Scientist: Our starting design is this nanobody: QLQLVESGGGLVQAGGSLRLSCTASGSFDRMGWFRQGPGKEREFVAYIRTDDGSTYYADSVKGRFTISRDNAKNTLYLQMNSLKSEDTAVYYCAAVRLRGLLSPFVWGKGTRVTVSS

Its target is coenzyme PQQ synthesis protein D (PqqD) from Turicibacter: MTLSTVVERNHDIDATEIDGEKVMMDLERGQYFMLNGVGSVIWDLTAEPISVQGIVEKLIAEYEVTADECELEVKDFLHELHHANLVMIHA

In silico complex, binder last:
């Protein structure tokens, strides 16, 4: 996964918001997850195809974090989401 | 090994009441109830934050259901009043231990509630 990698949320996943926290439901696999804090923000950014760099740029504009720290955290999180079938990787 | 065990389900007449219990074998940051009616997808009913006791309810149960927790017994309750036939479902206890930004749910096996009209 690189800064140019494009991701998009899996639109087959049902989601509901409970008091600002997202509950994600993969009904096919019977798996449910809760997204918290910045994770919910990142997932919202993936509503349409977006690059890792695009996500990092939006986060550093709103949060006190360096680009290098943000890139590492975003990549780790996107790998978790992809492993859980919550996002797709295009290229 | 985190476990959730529900009890208290049964057959009840419309307008009646039931109280569900869920005993946890460990600690969780969020606890709640979901339900799955015949031929339907599992849907949110209620949850509670274990740190400050804040509660949240689905619109369909507001004013009729009350979620609560007994910290000493590590037990979650759902008091269901003014029951309707559409409340017929398998009710699942659910809980989350927060671990970073993505936290999986832990589920009980469910307890069946049947509301006869």
């Amino acid at each position: 996964m690189t800064l140019s990698t494009v991701v998009e949320r899996n639109h087959d996943i049902d989601a509901t918001e409970i008091d600002g926290e997202k509950v994600m439901m993969d009904l096919e696999r019977g798996q449910y997850f809760m997204l918290n804090g910045v994770g919910s923000v990142i997932w919202d950014l993936t509503a349409e195809p977006i690059s890792v760099q695009g996500i990092v740029e939006k986060l550093i504009a709103e949060y006190e974090v360096t680009a290098d720290e943000c890139e590492l955290e975003v990549k780790d999180f996107l790998h978790e989401l992809h492993h859980a079938n919550l996002v797709m990787i295009h290229a | 090994q985190l476990q959730l065990v529900e009890s208290g389900g049964g057959l009840v007449q419309a307008g009646g009441s039931l109280r569900l219990s869920c005993t946890a074998s460990g600690s969780f940051d969020r606890m709640g109830w979901f339900r799955q009616g015949p031929g339907k997808e599992r849907e949110f009913v209620a949850y509670i934050r274990t740190d400050d006791g804040s509660t949240y309810y689905a619109d369909s149960v507001k004013g009729r259901f009350t979620i609560s927790r007994d910290n000493a017994k590590n037990t979650l309750y759902l008091q269901m009043n003014s029951l309707k036939s559409e409340d017929t479902a398998v009710y699942y206890c659910a809980a989350v231990r927060l671990r970073g930004l993505l936290s999986p749910f832990v589920w009980g096996k469910g307890t069946r509630v049947t509301v006869s009209s």

How does the nanobody sit?

Colleague: Numbering each chain sequentially, without an antibody scheme, binder Leu101, Ser103 and Phe105 form backbone hydrogen bonds with target Asn36, Met34 and Tyr32, much like an added strand. Binder Arg30, Tyr47 and Arg49 meet an acidic patch comprising target Ile18, Asp19 and Glu21. All the structures and binding outcomes here are computed, not measured.

Scientist: What does Leu101→Asn do in the binder? The leucine rests against target Gly39 and Phe77.

Colleague: Predicted affinity is about the same, so leucine stays. Asparagine keeps both contacts and the backbone bond, which may be enough in this setting.

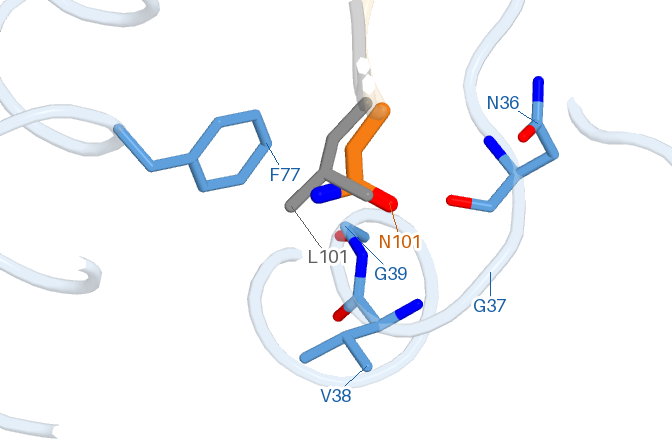
Leu101→Asn, with the old side chain gray, the new one orange, and target residues including Asn36, Gly39 and Phe77 blue. Each close-up shows one of several predicted models, with close polar atoms joined by dashes; the text counts only contacts that most of the models share.

Scientist: And Ser103→Thr, where the backbone pairs with target Met34?

Colleague: That is expected to reduce affinity. No reliable binding arrangement emerges, perhaps because the extra methyl crowds the paired backbones.

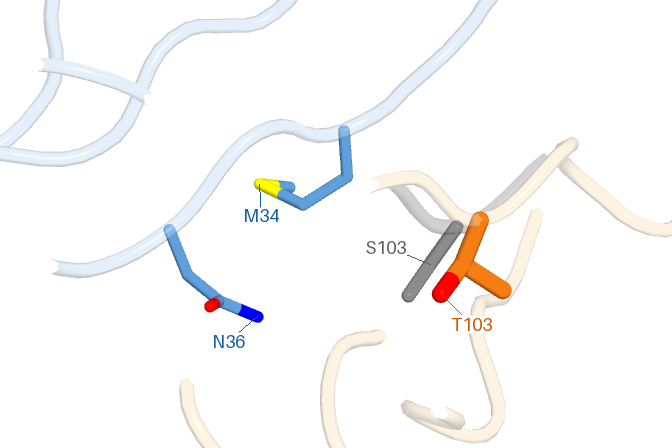
Ser103→Thr beside target Met34 and Asn36.

Scientist: What about Ser103→Gln, at that same backbone contact?

Colleague: Again, affinity is expected to fall, and the mutant cannot be placed with confidence. Extra bulk seems unwelcome here.

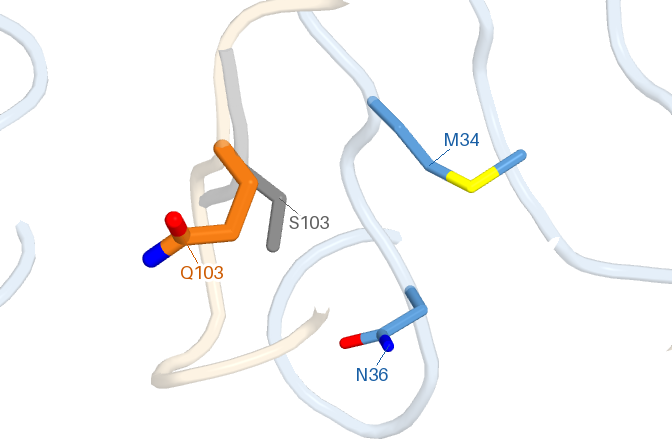
Ser103→Gln beside target Met34 and Asn36.

Scientist: Binder Pro104 lies against target Phe33. How does Pro104→Trp fare?

Colleague: It is expected to reduce affinity. The pose is uncertain, but losing proline's ring may loosen the loop.

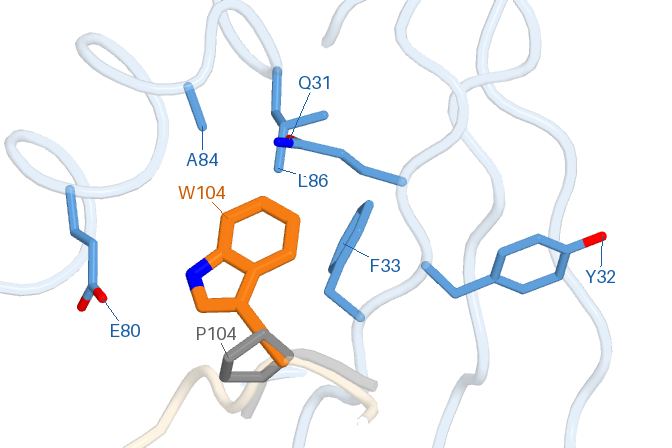
Pro104→Trp near target Gln31, Tyr32 and Phe33.

Scientist: Take Leu102→Ile and Phe105→Ile together. The leucine touches target Phe33, Leu35, Glu80, Leu81 and Leu86; the phenylalanine, target Val23, Tyr32, Phe33 and Met34.

Colleague: The pair is expected to enhance affinity, and this mutant becomes the working design. Ile102 meets target Phe33, Leu35, Phe77 and Glu80, while Ile105 keeps its predecessor's contacts. Binder Arg99 gains a salt bridge to target Glu80, binder Gly100 bonds to target Asn36, and binder Phe34 reaches target Val23, though Leu101 leaves target Gly39. The loop may seat better, but this comparison cannot credit either mutation alone.

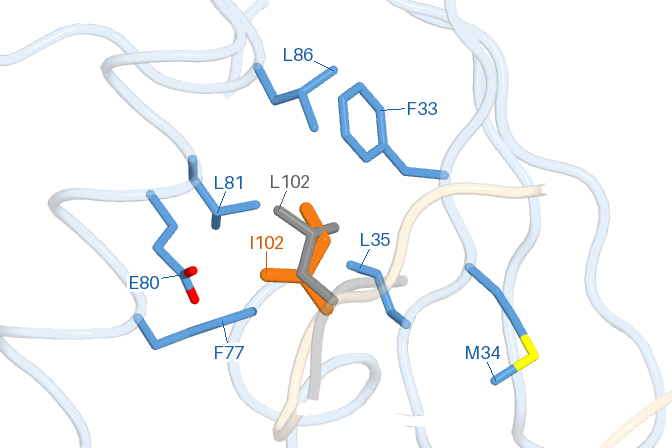
Leu102→Ile among target Phe33, Leu35, Phe77 and Glu80.

Scientist: Suppose Ile102→Leu reverses just the change beside target Leu35 and Phe77.

Colleague: A large reduction in affinity is expected, with no dependable pose. Ile102 therefore matters, at least alongside Ile105, possibly because its shape fits between the target's strand and helix.

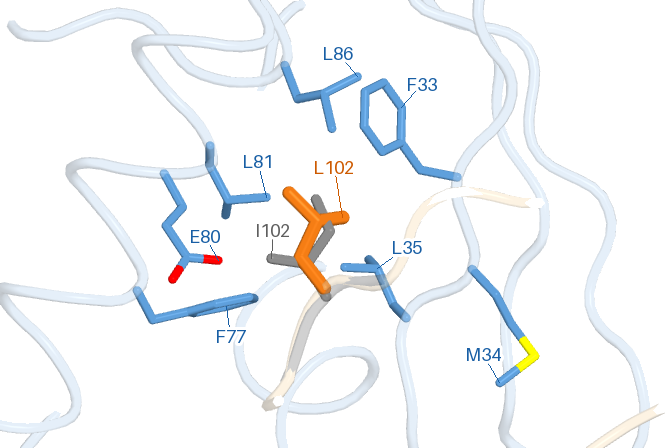
Ile102→Leu among target Phe33, Leu35, Phe77 and Glu80.

Scientist: What about Pro104→Val, at the contact with target Phe33?

Colleague: It is expected to reduce affinity. Valine touches target Gln31 as well as Phe33, but binder Arg49 loses its salt bridge to target Glu21. As with tryptophan, proline's rigidity may be missed.

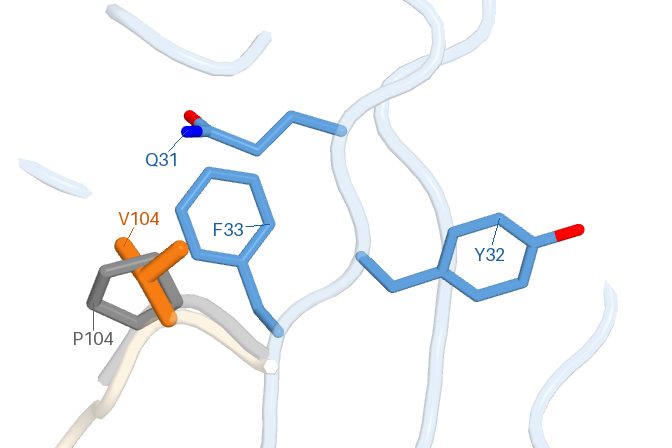
Pro104→Val beside target Gln31, Tyr32 and Phe33.

Scientist: Binder Leu101 now contacts target Val38 and Phe77. What happens with Leu101→Val?

Colleague: Expected affinity drops sharply. No trustworthy complex is predicted; valine may be too short, or branch too near the backbone that bonds to target Asn36.

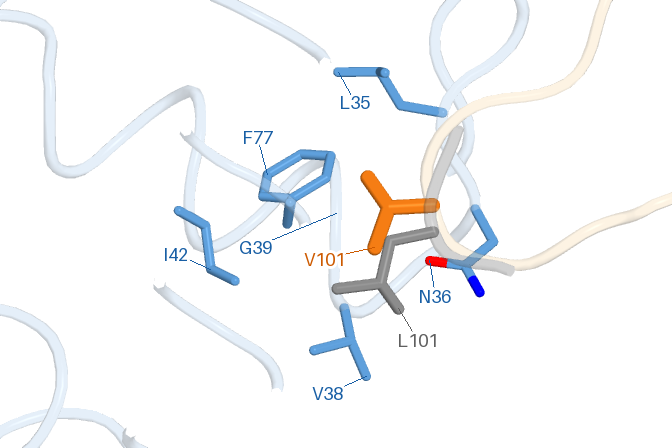
Leu101→Val overlaid on the earlier design's pose, near target Asn36, Val38 and Phe77.

Scientist: Binder Val96 sits against target Met34. And Val96→Met?

Colleague: That is expected to reduce affinity greatly. With no reliable pose, I can only infer that the longer side chain overfills the space.

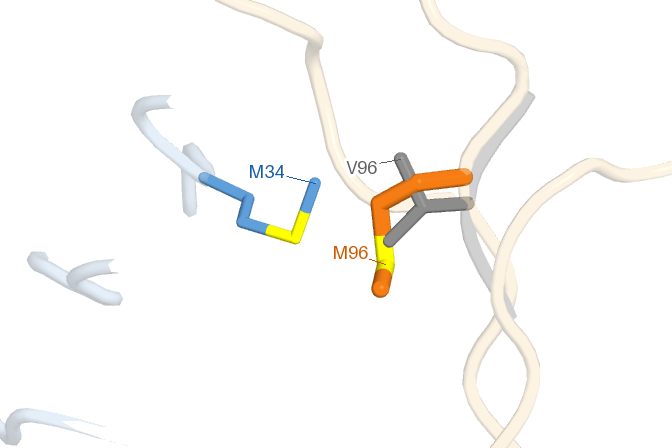
Val96→Met beside target Met34.

Scientist: Binder Arg30 forms a salt bridge with target Glu21 and touches target Met34. What does Arg30→Lys do?

Colleague: Reduced affinity is expected. Lysine keeps both contacts, but binder Arg49 loses its bridges to target Asp19 and Glu21, and Asp19 trades a hydrogen bond with binder Tyr56 for one with Tyr47. Arginine's broad tip may help organize this network.

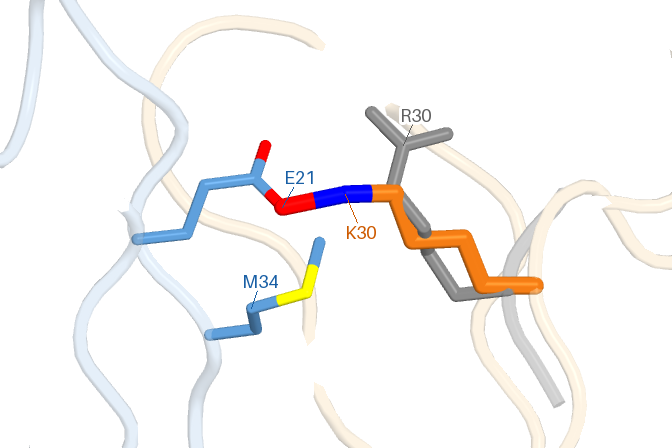
Arg30→Lys beside target Glu21 and Met34.

Scientist: How does Leu101→Asn fare in this working design, where leucine meets target Val38 and Phe77?

Colleague: This time it is expected to reduce affinity. Asparagine keeps the backbone bond and target Phe77 but loses Val38. Binder Arg99, Gly100 and Ile102 also lose their respective links to target Glu80, Asn36 and Phe77. The reseated loop apparently depends more on leucine.

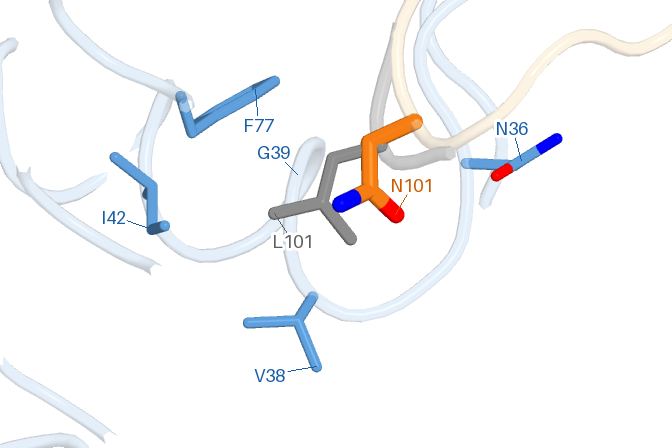
Leu101→Asn near target Asn36, Val38 and Phe77.

Scientist: Binder Leu98 only grazes target Met34. What about Leu98→Val?

Colleague: Expected affinity is essentially unchanged, and leucine stays. Valine's contact is just as faint, which may explain the tolerance. Binder Arg49 loses both salt bridges here too, so their loss alone probably does not explain the earlier reductions.

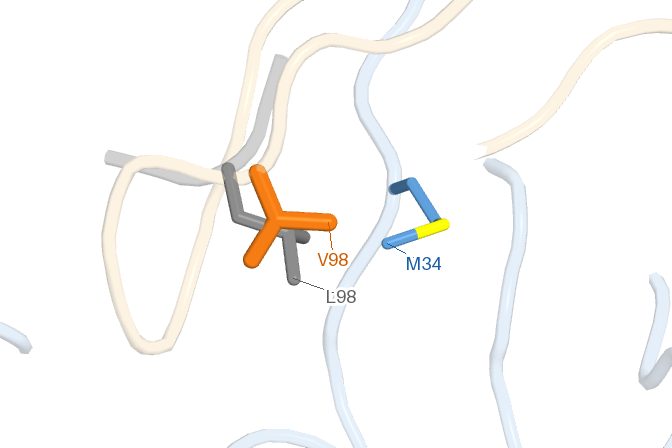
Leu98→Val near target Met34.

Scientist: Binder Tyr47 leans on target Ile18 and hydrogen-bonds to target Glu21. What follows from Tyr47→Lys?

Colleague: It is expected to enhance affinity and joins the working design. Lysine lies along target Ile18 and Asp19, taking over the salt bridges to Asp19 and Glu21 from binder Arg49. Binder Phe34 shifts from target Val23 to Ile18. A hydrocarbon stem with a positive tip plausibly suits this greasy yet acidic patch.

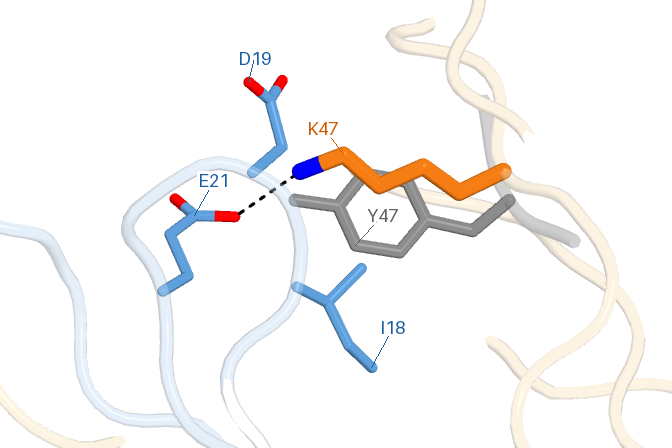
Tyr47→Lys beside target Ile18, Asp19 and Glu21.

Scientist: And Ser103→Gly, at the backbone bond to target Met34?

Colleague: Enhanced affinity is expected, so glycine is carried forward. The bond persists, while binder Leu98 settles against target Met34 and binder Leu101 reaches target Gly39. Binder Lys47 exchanges target Asp19 for a bond to the backbone of Ile18, and binder Glu41 no longer sits near the like-charged target Asp14. Given the threonine and glutamine results, removing the side chain probably allows a closer fit.

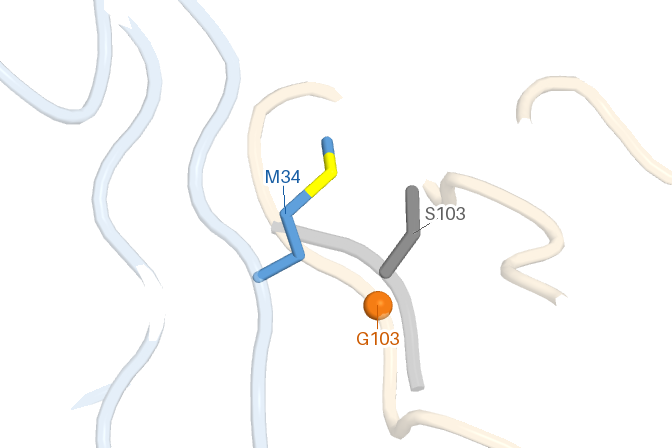
Ser103→Gly beside target Met34.

Scientist: What does Arg30→Lys do now? Arginine still contacts target Glu21 and Met34.

Colleague: It is again expected to reduce affinity. Both contacts survive, while binder Lys47 swaps its bond to the target's Ile18 backbone for a bridge to Asp19. The contacts do not clearly explain the loss.

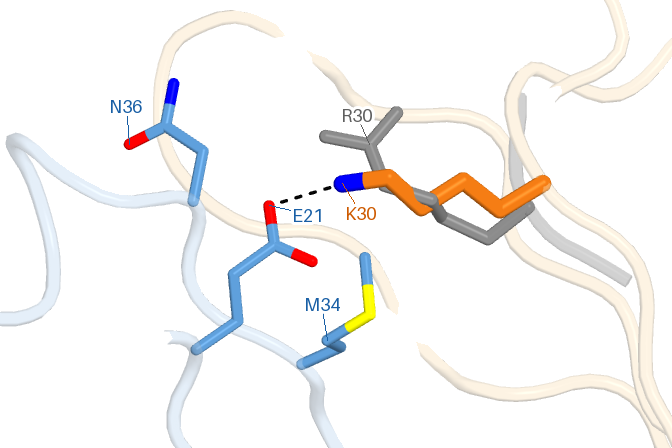
Arg30→Lys near target Glu21, Met34 and Asn36.

Scientist: How about Val96→Trp, where valine touches target Met34?

Colleague: A steep reduction in affinity is expected. Tryptophan still touches that methionine, but binder Arg30 no longer does, and binder Lys47 lets go of target Ile18. As with Val96→Met, the replacement seems too large.

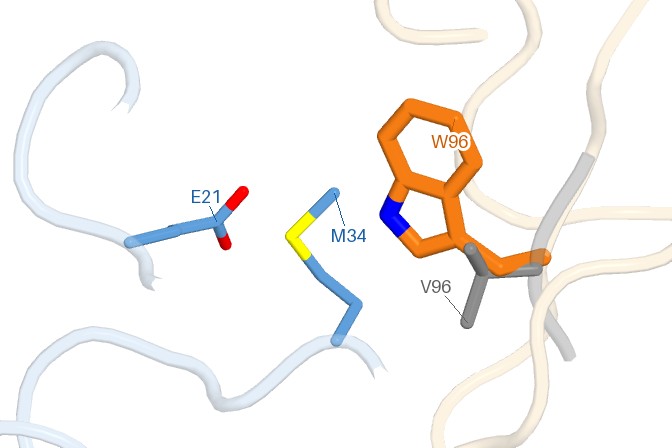
Val96→Trp near target Glu21 and Met34.

Scientist: Binder Ile105 contacts target Val23, Tyr32 and Phe33. What about Ile105→Val?

Colleague: Little change in affinity is expected, so isoleucine stays. Valine loses target Val23 but keeps the rest, and a new backbone hydrogen bond to target Gln31 may compensate.

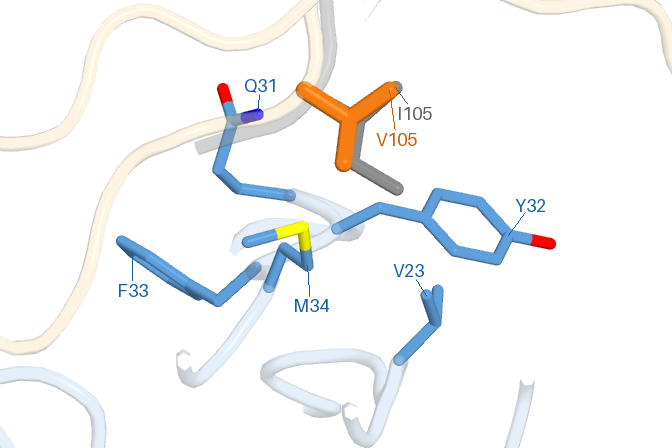
Ile105→Val among target Val23, Gln31, Tyr32 and Phe33.

Scientist: Which design is best overall?

Colleague: The one combining Tyr47→Lys, Leu102→Ile, Ser103→Gly and Phe105→Ile. Its interface is confidently predicted, and together the mutations are expected to enhance affinity greatly over the start. Its sequence is: QLQLVESGGGLVQAGGSLRLSCTASGSFDRMGWFRQGPGKEREFVAKIRTDDGSTYYADSVKGRFTISRDNAKNTLYLQMNSLKSEDTAVYYCAAVRLRGLIGPIVWGKGTRVTVSS

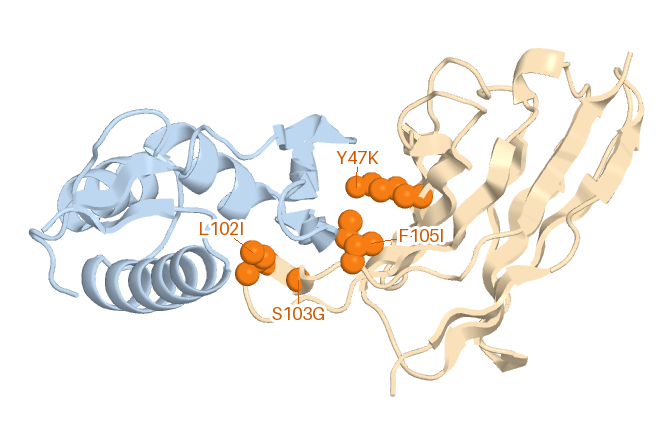
The final complex, with the target pale blue, the binder pale orange and side chains that differ from the start as orange spheres.

Scientist: So what does this target want from a binder?

Colleague: The predictions favor a loop whose backbone at 101, 103 and 105 pairs with target Asn36, Met34 and Tyr32. They prefer leucine at 101 and isoleucine at 102 against target Phe77, glycine at 103, proline at 104, and isoleucine or valine at 105. Around target Met34 they favor a compact valine at binder position 96, and toward target Glu21, arginine at 30 and lysine at 47.

They disfavor larger side chains at 96 or 103, tryptophan or valine at 104, and lysine at 30. Once Ile102 and Ile105 are in place, they also argue against asparagine at 101, and even against conservative swaps such as valine at 101 or leucine at 102.